# Editing an antibody against a YCII-related domain-containing protein

The starting design is an antibody Fv that sits across a largely helical face of its target, a YCII-related domain-containing protein. None of these binders was made or tested; all structures and binding effects are predictions.

Target sequence: MFLVILRYQKSMEEVEKYLDDHVVFLEKYYSLNKFICSGRQNPRTGGIILSCGKDKEEINSIIKEDPFYKKDIAKYEIIEFIPTKYKDGFEEFI

Starting design: VH: QVQLVQSGAEVKKPGASVKVSCKASGYDFDYDSIHWVRQAPGQGLEWMGRIYPYSGYTKYAPRLQDRVTMTRDTSTSTVYMELSSLRSEDTAVYYCARSEEEMLAPMDVWGQGTTVTVSS VL: DVVMTQSPLSLPVTLGQPASISCKSSQSLLLVNRLYLLNWFQQRPGQSPRRLIYKASYRDSGVPDRFSGSGSGTDFTLKISRVEAEDVGVYYCMQVLHSPYTFGQGTRLEIK

Computed backbone of the complex, before any changes:
Amino acid sequence: MFLVILRYQKSMEEVEKYLDDHVVFLEKYYSLNKFICSGRQNPRTGGIILSCGKDKEEINSIIKEDPFYKKDIAKYEIIEFIPTKYKDGFEEFI
Amino acid sequence: QVQLVQSGAEVKKPGASVKVSCKASGYDFDYDSIHWVRQAPGQGLEWMGRIYPYSGYTKYAPRLQDRVTMTRDTSTSTVYMELSSLRSEDTAVYYCARSEEEMLAPMDVWGQGTTVTVSS
Amino acid sequence: DVVMTQSPLSLPVTLGQPASISCKSSQSLLLVNRLYLLNWFQQRPGQSPRRLIYKASYRDSGVPDRFSGSGSGTDFTLKISRVEAEDVGVYYCMQVLHSPYTFGQGTRLEIK
């Protein structure tokens, strides 16, 4: 399972300018069952995506389709972890 | 309970400007966008544009971009739509409407509308 | 601009009977993987519009299950399985994929 951390590299005006394009990218990968949840950080310095993608290679390929990647709006950190404890119902994502 | 409350009705002469306010409550104002939509008497709906309150970034309908300006005041959770060089065809009810962050399903909550009448 | 064409523009219906409203777009509204960015709104007399359906087929919270949306590509339909007196109003489709966002002309539903 992958935690993808986005850190904004440009102004919030630039982020919001491309935000709809980014959301289109998110909808694609939600519909393909690759993303579990995502959201903004608080404070709004970036975003986080939780992914059940196959492996780190797939996650890297997905990230390259993100308009935020293509426009250098964000830098990405990918953390792989193994879920060993979780609340009932989370099993469907493992 | 998400609520959008708009300023009251306005009567303007041709060539003037109007500024309509839309005060938001019940959600985090900075993270949801606000659209403006107008409806001429007995007519359909026309999308005017959208503002993102966090940065103030705006997108306008091309037909109106030379005359419309959208702004916000984050301290009062209020957005403003200003339409300049008013014409009789700008007589309409003006609505603000919210779009939840990252839903691609705009305009889930609407203001009550503001009637703007342009007459000589 | 994407042109949204509704038919019929006027729809008199007998109480308890089904109603169907067509909405056609001049361009595909496909976002990805059978997801279509088409909304339906209801405007009752003297009221603000209310969203009924989003993404072509998803019913908003609090919308009765007699309302359903369907369609793909450029052709979309709003159905009311059994029209009730409270359903009187004007119904608009709206595309939200292509800027500027555009509405259909509206369909006036009335009880005959």

Binder residues are labelled HC (heavy chain) or LC (light chain), and unlabelled residues belong to the target. Numbering is sequential along each chain and follows no antibody scheme.

CDR-H2 covers the target from M12 to D20, with HC R50 and HC K59 forming salt bridges to D20. HC Y31 lies against R40 and R44, while CDR-H3 reaches R40 and the hydrophobic pair V23 and V24. The light chain meets the helix from V24 to S31.

## 1. HC Y57V and HC E102D

Here's what HC Y57V with HC E102D does to this binder: it lowers predicted affinity. In the starting design, the HC Y57 ring rests against E13, E16 and K17, and HC E102 touches V23. Both replacements are shorter and may fail to reach these partners, but the variant has no reliable pose to confirm this. The start remains the running best.

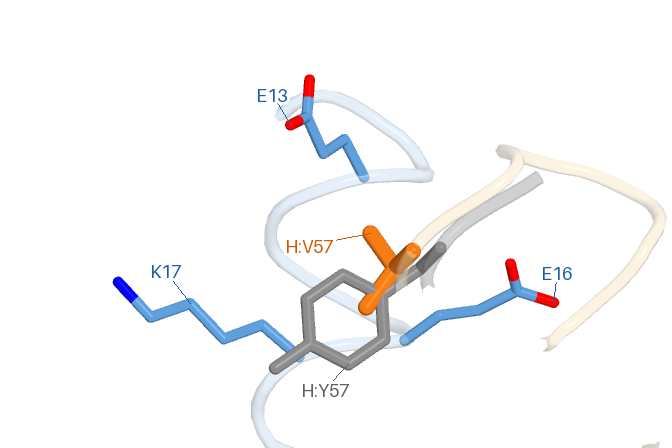
HC Y57V beside target E13, E16 and K17, with the old side chain gray, the new one orange and target residues blue. Each close-up shows one of several predicted models, with close polar atoms joined by dashes; only those that persist from model to model count as bonds in the text.

## 2. HC Y52F and LC V32E

Predicted binding for the HC Y52F and LC V32E variant is far weaker than for the running best. HC Y52 touches E16 and L19 and hydrogen-bonds to D20, while LC V32 leans on K28. Phenylalanine removes a hydroxyl, and glutamate puts a charge into a packing contact. The new contacts are uncertain, and this design alone cannot separate the two effects.

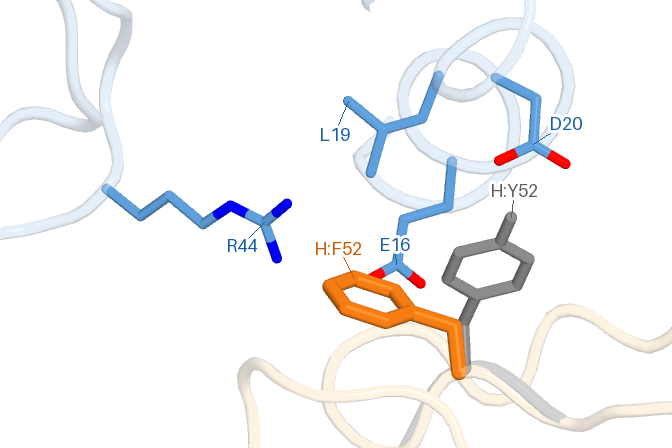
HC Y52F, overlaid on the earlier pose, near target E16, L19, D20 and R44.

## 3. HC Y52F and HC E102Y

In terms of predicted binding, HC Y52F with HC E102Y is an improvement over the running best. HC F52 keeps E16 but gives up L19 and the hydrogen bond to D20. Where HC E102 touched only V23, HC Y102 spans L19, V23 and L26. Elsewhere, HC E101 gains a salt bridge to R44, and HC Y57 loses contact with E16.

An aromatic ring plausibly suits this hydrophobic patch better than a carboxylate, although neither edit is tried alone. The result also shows that HC Y52F can be tolerated, which casts suspicion on LC V32E in design 2. HC Y52F and HC E102Y both carry forward.

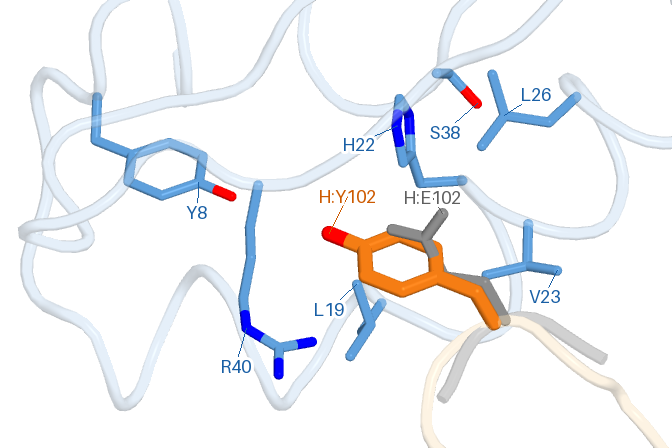
HC E102Y among target Y8, L19, H22, V23 and L26.

## 4. LC K55R

Here's what LC K55R does: it sharply lowers predicted affinity. LC K55 forms a salt bridge with E27. Arginine keeps the positive charge, so its broader, flatter end group may be the difficulty, though no dependable pose shows how it sits. Lysine stays.

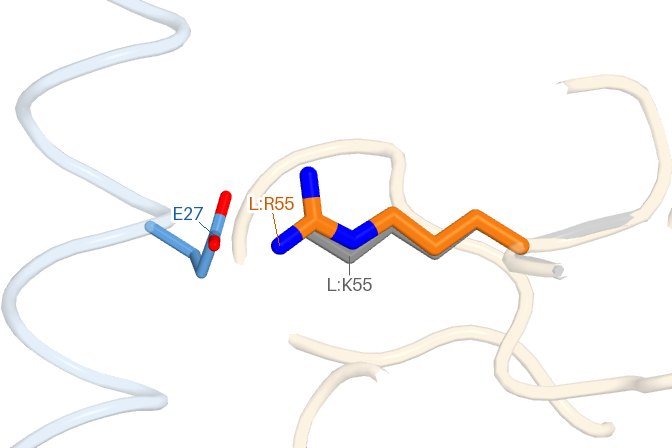
LC K55R, overlaid on the earlier pose, opposite target E27.

## 5. LC L31Q

Computed binding strength for the LC L31Q variant is much lower than for the running best. LC L31 lies against V24 and E27. Glutamine's placement is unresolved, but its polar amide is probably a poorer partner for the target's valine. Leucine is retained.

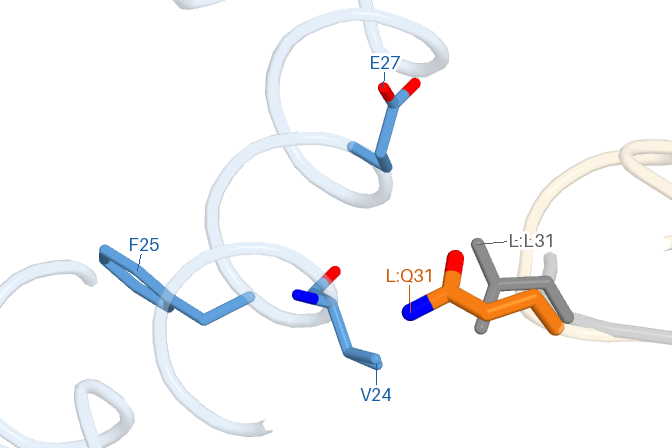
LC L31Q, overlaid on the earlier pose, near target V24, F25 and E27.

## 6. LC V32L

For modelled binding, LC V32L is a large step backward. In the running best, LC V32 nestles against E27 and K28. Leucine is also hydrophobic, but it is longer and branches farther from the backbone. Crowding is a possible explanation that remains unconfirmed without a trustworthy pose. The edit is dropped.

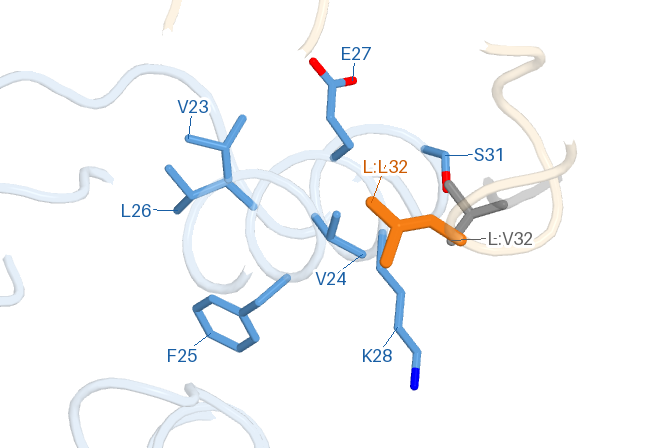
LC V32L, overlaid on the earlier pose, beside target V24, E27, K28 and S31.

## 7. HC S55D and HC Y57P

Together, HC S55D and HC Y57P greatly reduce predicted affinity. HC S55 touches M12 and E13 and makes hydrogen bonds to E16, one involving backbone. HC Y57 covers E13 and K17. The variant cannot be placed reliably, but aspartate could repel the two target glutamates, and proline removes the aromatic ring while constraining the loop. Neither edit is kept.

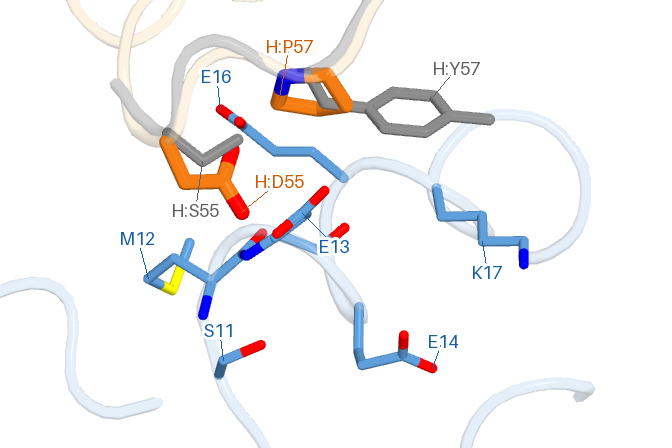
HC S55D and HC Y57P, overlaid on the earlier pose, near target M12, E13, E16 and K17.

## 8. HC S55Y and LC N33T

Binding for the HC S55Y and LC N33T variant is expected to be far weaker than for the running best. Both original residues make hydrogen bonds, HC S55 to E16 and LC N33 to S31. Tyrosine may be too bulky for the serine's place, and threonine may fall short of S31. Their new contacts are unknown, and both edits are discarded.

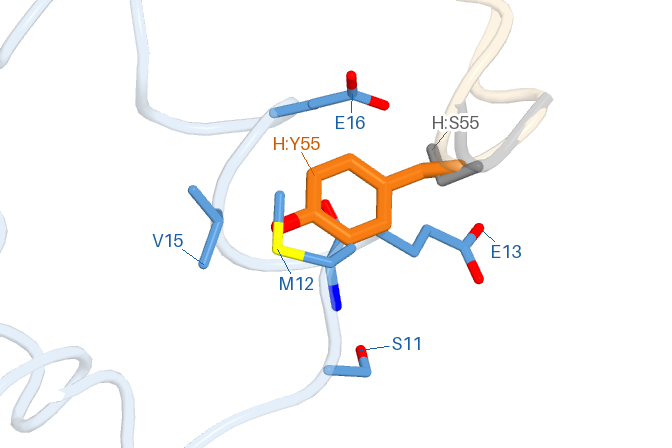
HC S55Y, overlaid on the earlier pose, beside target M12, E13 and E16.

## 9. HC L104D

In terms of computed binding, HC L104D is a major setback. HC L104 sits on V23 and V24, a hydrophobic match. Aspartate yields no convincing pose; burying its charge against valines, near the acidic D20 and E27, would probably be costly. The running best is unchanged.

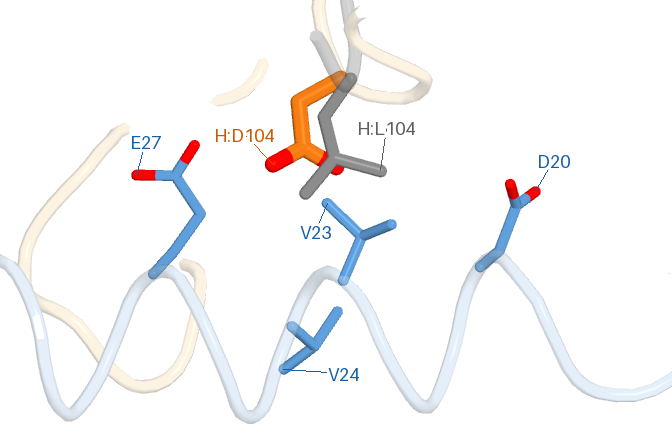
HC L104D, overlaid on the earlier pose, facing target D20, V23, V24 and E27.

## 10. HC R50Y and HC L104V

Here's what HC R50Y with HC L104V does: it cuts predicted affinity steeply. Tyrosine cannot reproduce the salt bridge from HC R50 to D20, and valine has less reach toward V23 and V24 than HC L104. Either change could matter, and the variant's geometry is too uncertain to tell. Neither carries forward.

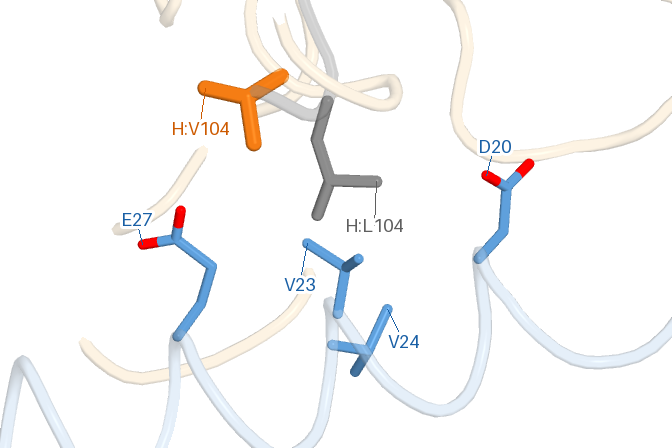
HC L104V, overlaid on the earlier pose, near target D20, V23, V24 and E27.

## 11. HC S55H and HC M103Y

Modelled binding for the HC S55H and HC M103Y variant falls far below the running best. Histidine puts a ring where the small HC S55 bonds to E16, and tyrosine adds bulk where HC M103 only grazes E27. No clear pose emerges, and both edits are dropped. Every replacement of HC S55 so far accompanies a large loss, which suggests that serine matters, though each comes with another edit.

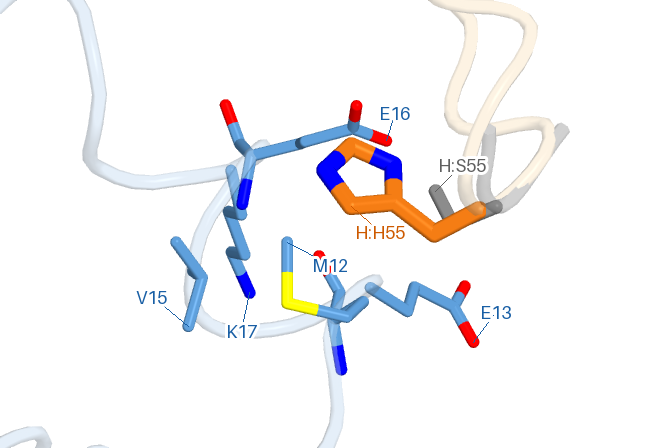
HC S55H, overlaid on the earlier pose, among target M12, E13, E16 and K17.

## 12. HC L104I and LC N33S

For predicted binding, HC L104I with LC N33S is a step forward from the running best. HC I104 keeps the leucine's contacts with V23 and V24 and adds E27. LC S33 loses the asparagine's hydrogen bond and packing with S31 and finds no consistent partner. Meanwhile, HC Y54 picks up R44, HC Y57 regains E16, and HC E101 loses a contact with L19.

Isoleucine offers the same hydrophobic bulk with different branching, which may fit the helix better, but the credit cannot be assigned to one edit. Both carry forward.

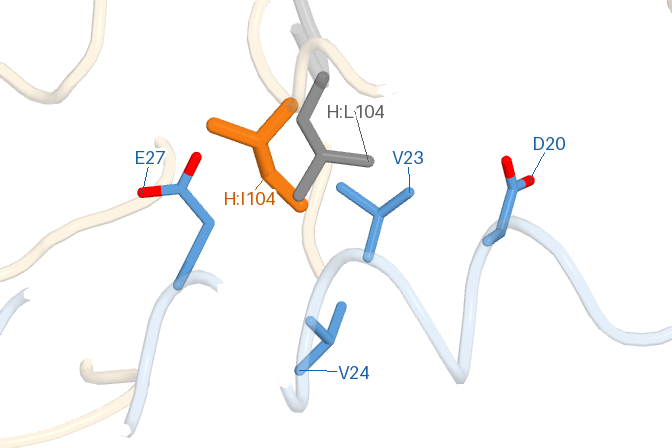
HC L104I against target D20, V23, V24 and E27.

## 13. HC Y31W and LC K55N

Combining HC Y31W with LC K55N lowers computed affinity by a wide margin. HC Y31 lies against R40 and R44, where the larger tryptophan may fit poorly. Short, neutral asparagine cannot replace the salt bridge from LC K55 to E27. There is no reliable structure to inspect, but the loss agrees with that lysine's sensitivity in design 4. Both edits are set aside.

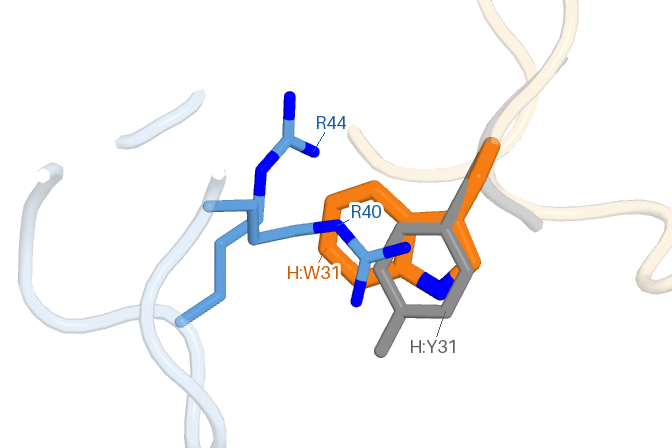
HC Y31W, overlaid on the earlier pose, beside target R40 and R44.

## 14. LC V32P

Predicted binding strength for the LC V32P variant is higher than for the running best. LC V32 touches target K28 and L32, whereas LC P32 touches V24 and K28. Other contacts shift too: HC I104 gains D20 but leaves V24 and E27, LC S33 meets E27, and LC L35 loses it.

Proline is compact and nonpolar, and it restricts the backbone. It may settle CDR-L1 against the helix in a way that the longer leucine and glutamate do not. This edit comes alone, so it earns the credit and carries forward.

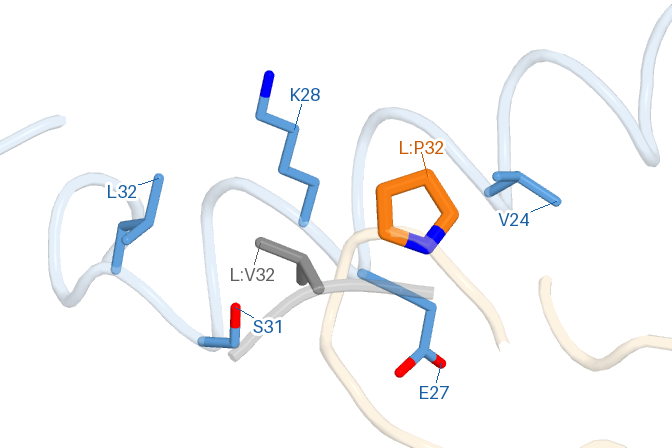
LC V32P near target V24, E27, K28, S31 and L32.

## 15. HC Y57V and HC I104L

In terms of predicted binding, HC Y57V with HC I104L is a long step backward. Valine removes the ring that covers E13, E16 and K17, and leucine reshapes the side chain touching D20 and V23. The new contacts are unresolved. Designs 1 and 12 hint that both edits could contribute, and neither is kept.

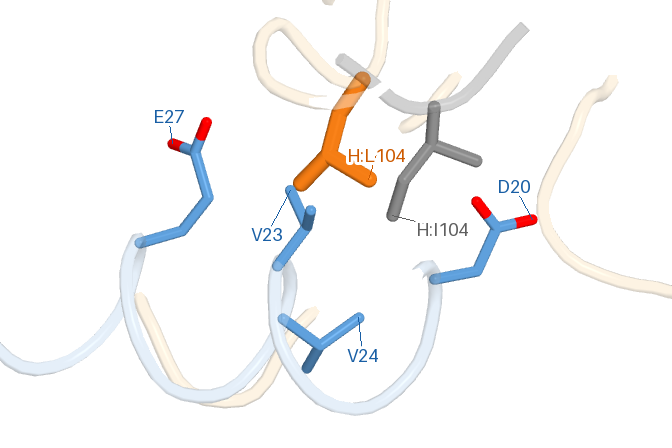
HC I104L, overlaid on the earlier pose, facing target D20, V23, V24 and E27.

## What this target wants from a binder

The overall best is design 14, which carries HC Y52F, HC E102Y, HC L104I, LC V32P and LC N33S. It is predicted to bind far better than the start, with moderate confidence in the modelled interface.

Final design: VH: QVQLVQSGAEVKKPGASVKVSCKASGYDFDYDSIHWVRQAPGQGLEWMGRIFPYSGYTKYAPRLQDRVTMTRDTSTSTVYMELSSLRSEDTAVYYCARSEEYMIAPMDVWGQGTTVTVSS VL: DVVMTQSPLSLPVTLGQPASISCKSSQSLLLPSRLYLLNWFQQRPGQSPRRLIYKASYRDSGVPDRFSGSGSGTDFTLKISRVEAEDVGVYYCMQVLHSPYTFGQGTRLEIK

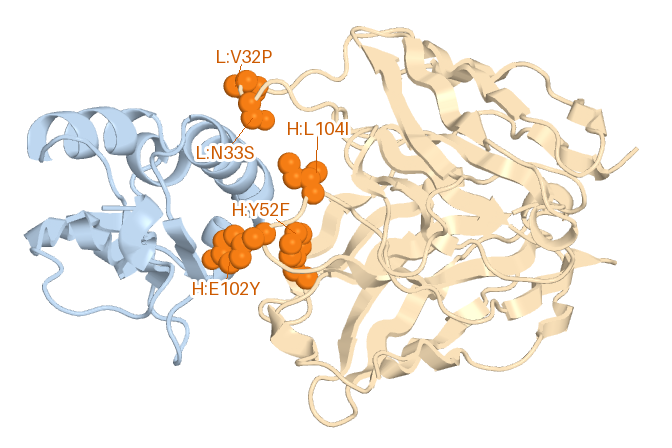
The final complex, with the target pale blue, the binder pale orange and side chains that differ from the start as orange spheres.

The predictions favor well-fitted hydrophobic side chains along the helix: an aromatic ring at HC 102 over L19, V23 and L26, isoleucine at HC 104 on V23, and LC L31 and LC P32 on V24. The support for these heavy-chain choices comes from paired edits.

Around that patch, they favor complementary charges and hydrogen bonds. HC R50 and LC Y101 engage D20, LC K55 pairs with E27, HC E101 bridges to R40 and R44, and the small HC S55 bonds to E16. The rings of HC Y31, HC F52, HC Y54 and HC Y57 cover long target side chains.

The predictions argue against polar or acidic replacements at the hydrophobic contacts and, less directly, against enlarging HC S55, shrinking HC Y57 or removing the salt bridges of HC R50 and LC K55. Even conservative edits such as LC K55R and LC V32L bring large predicted losses, so side-chain shape appears to matter alongside charge and hydrophobicity.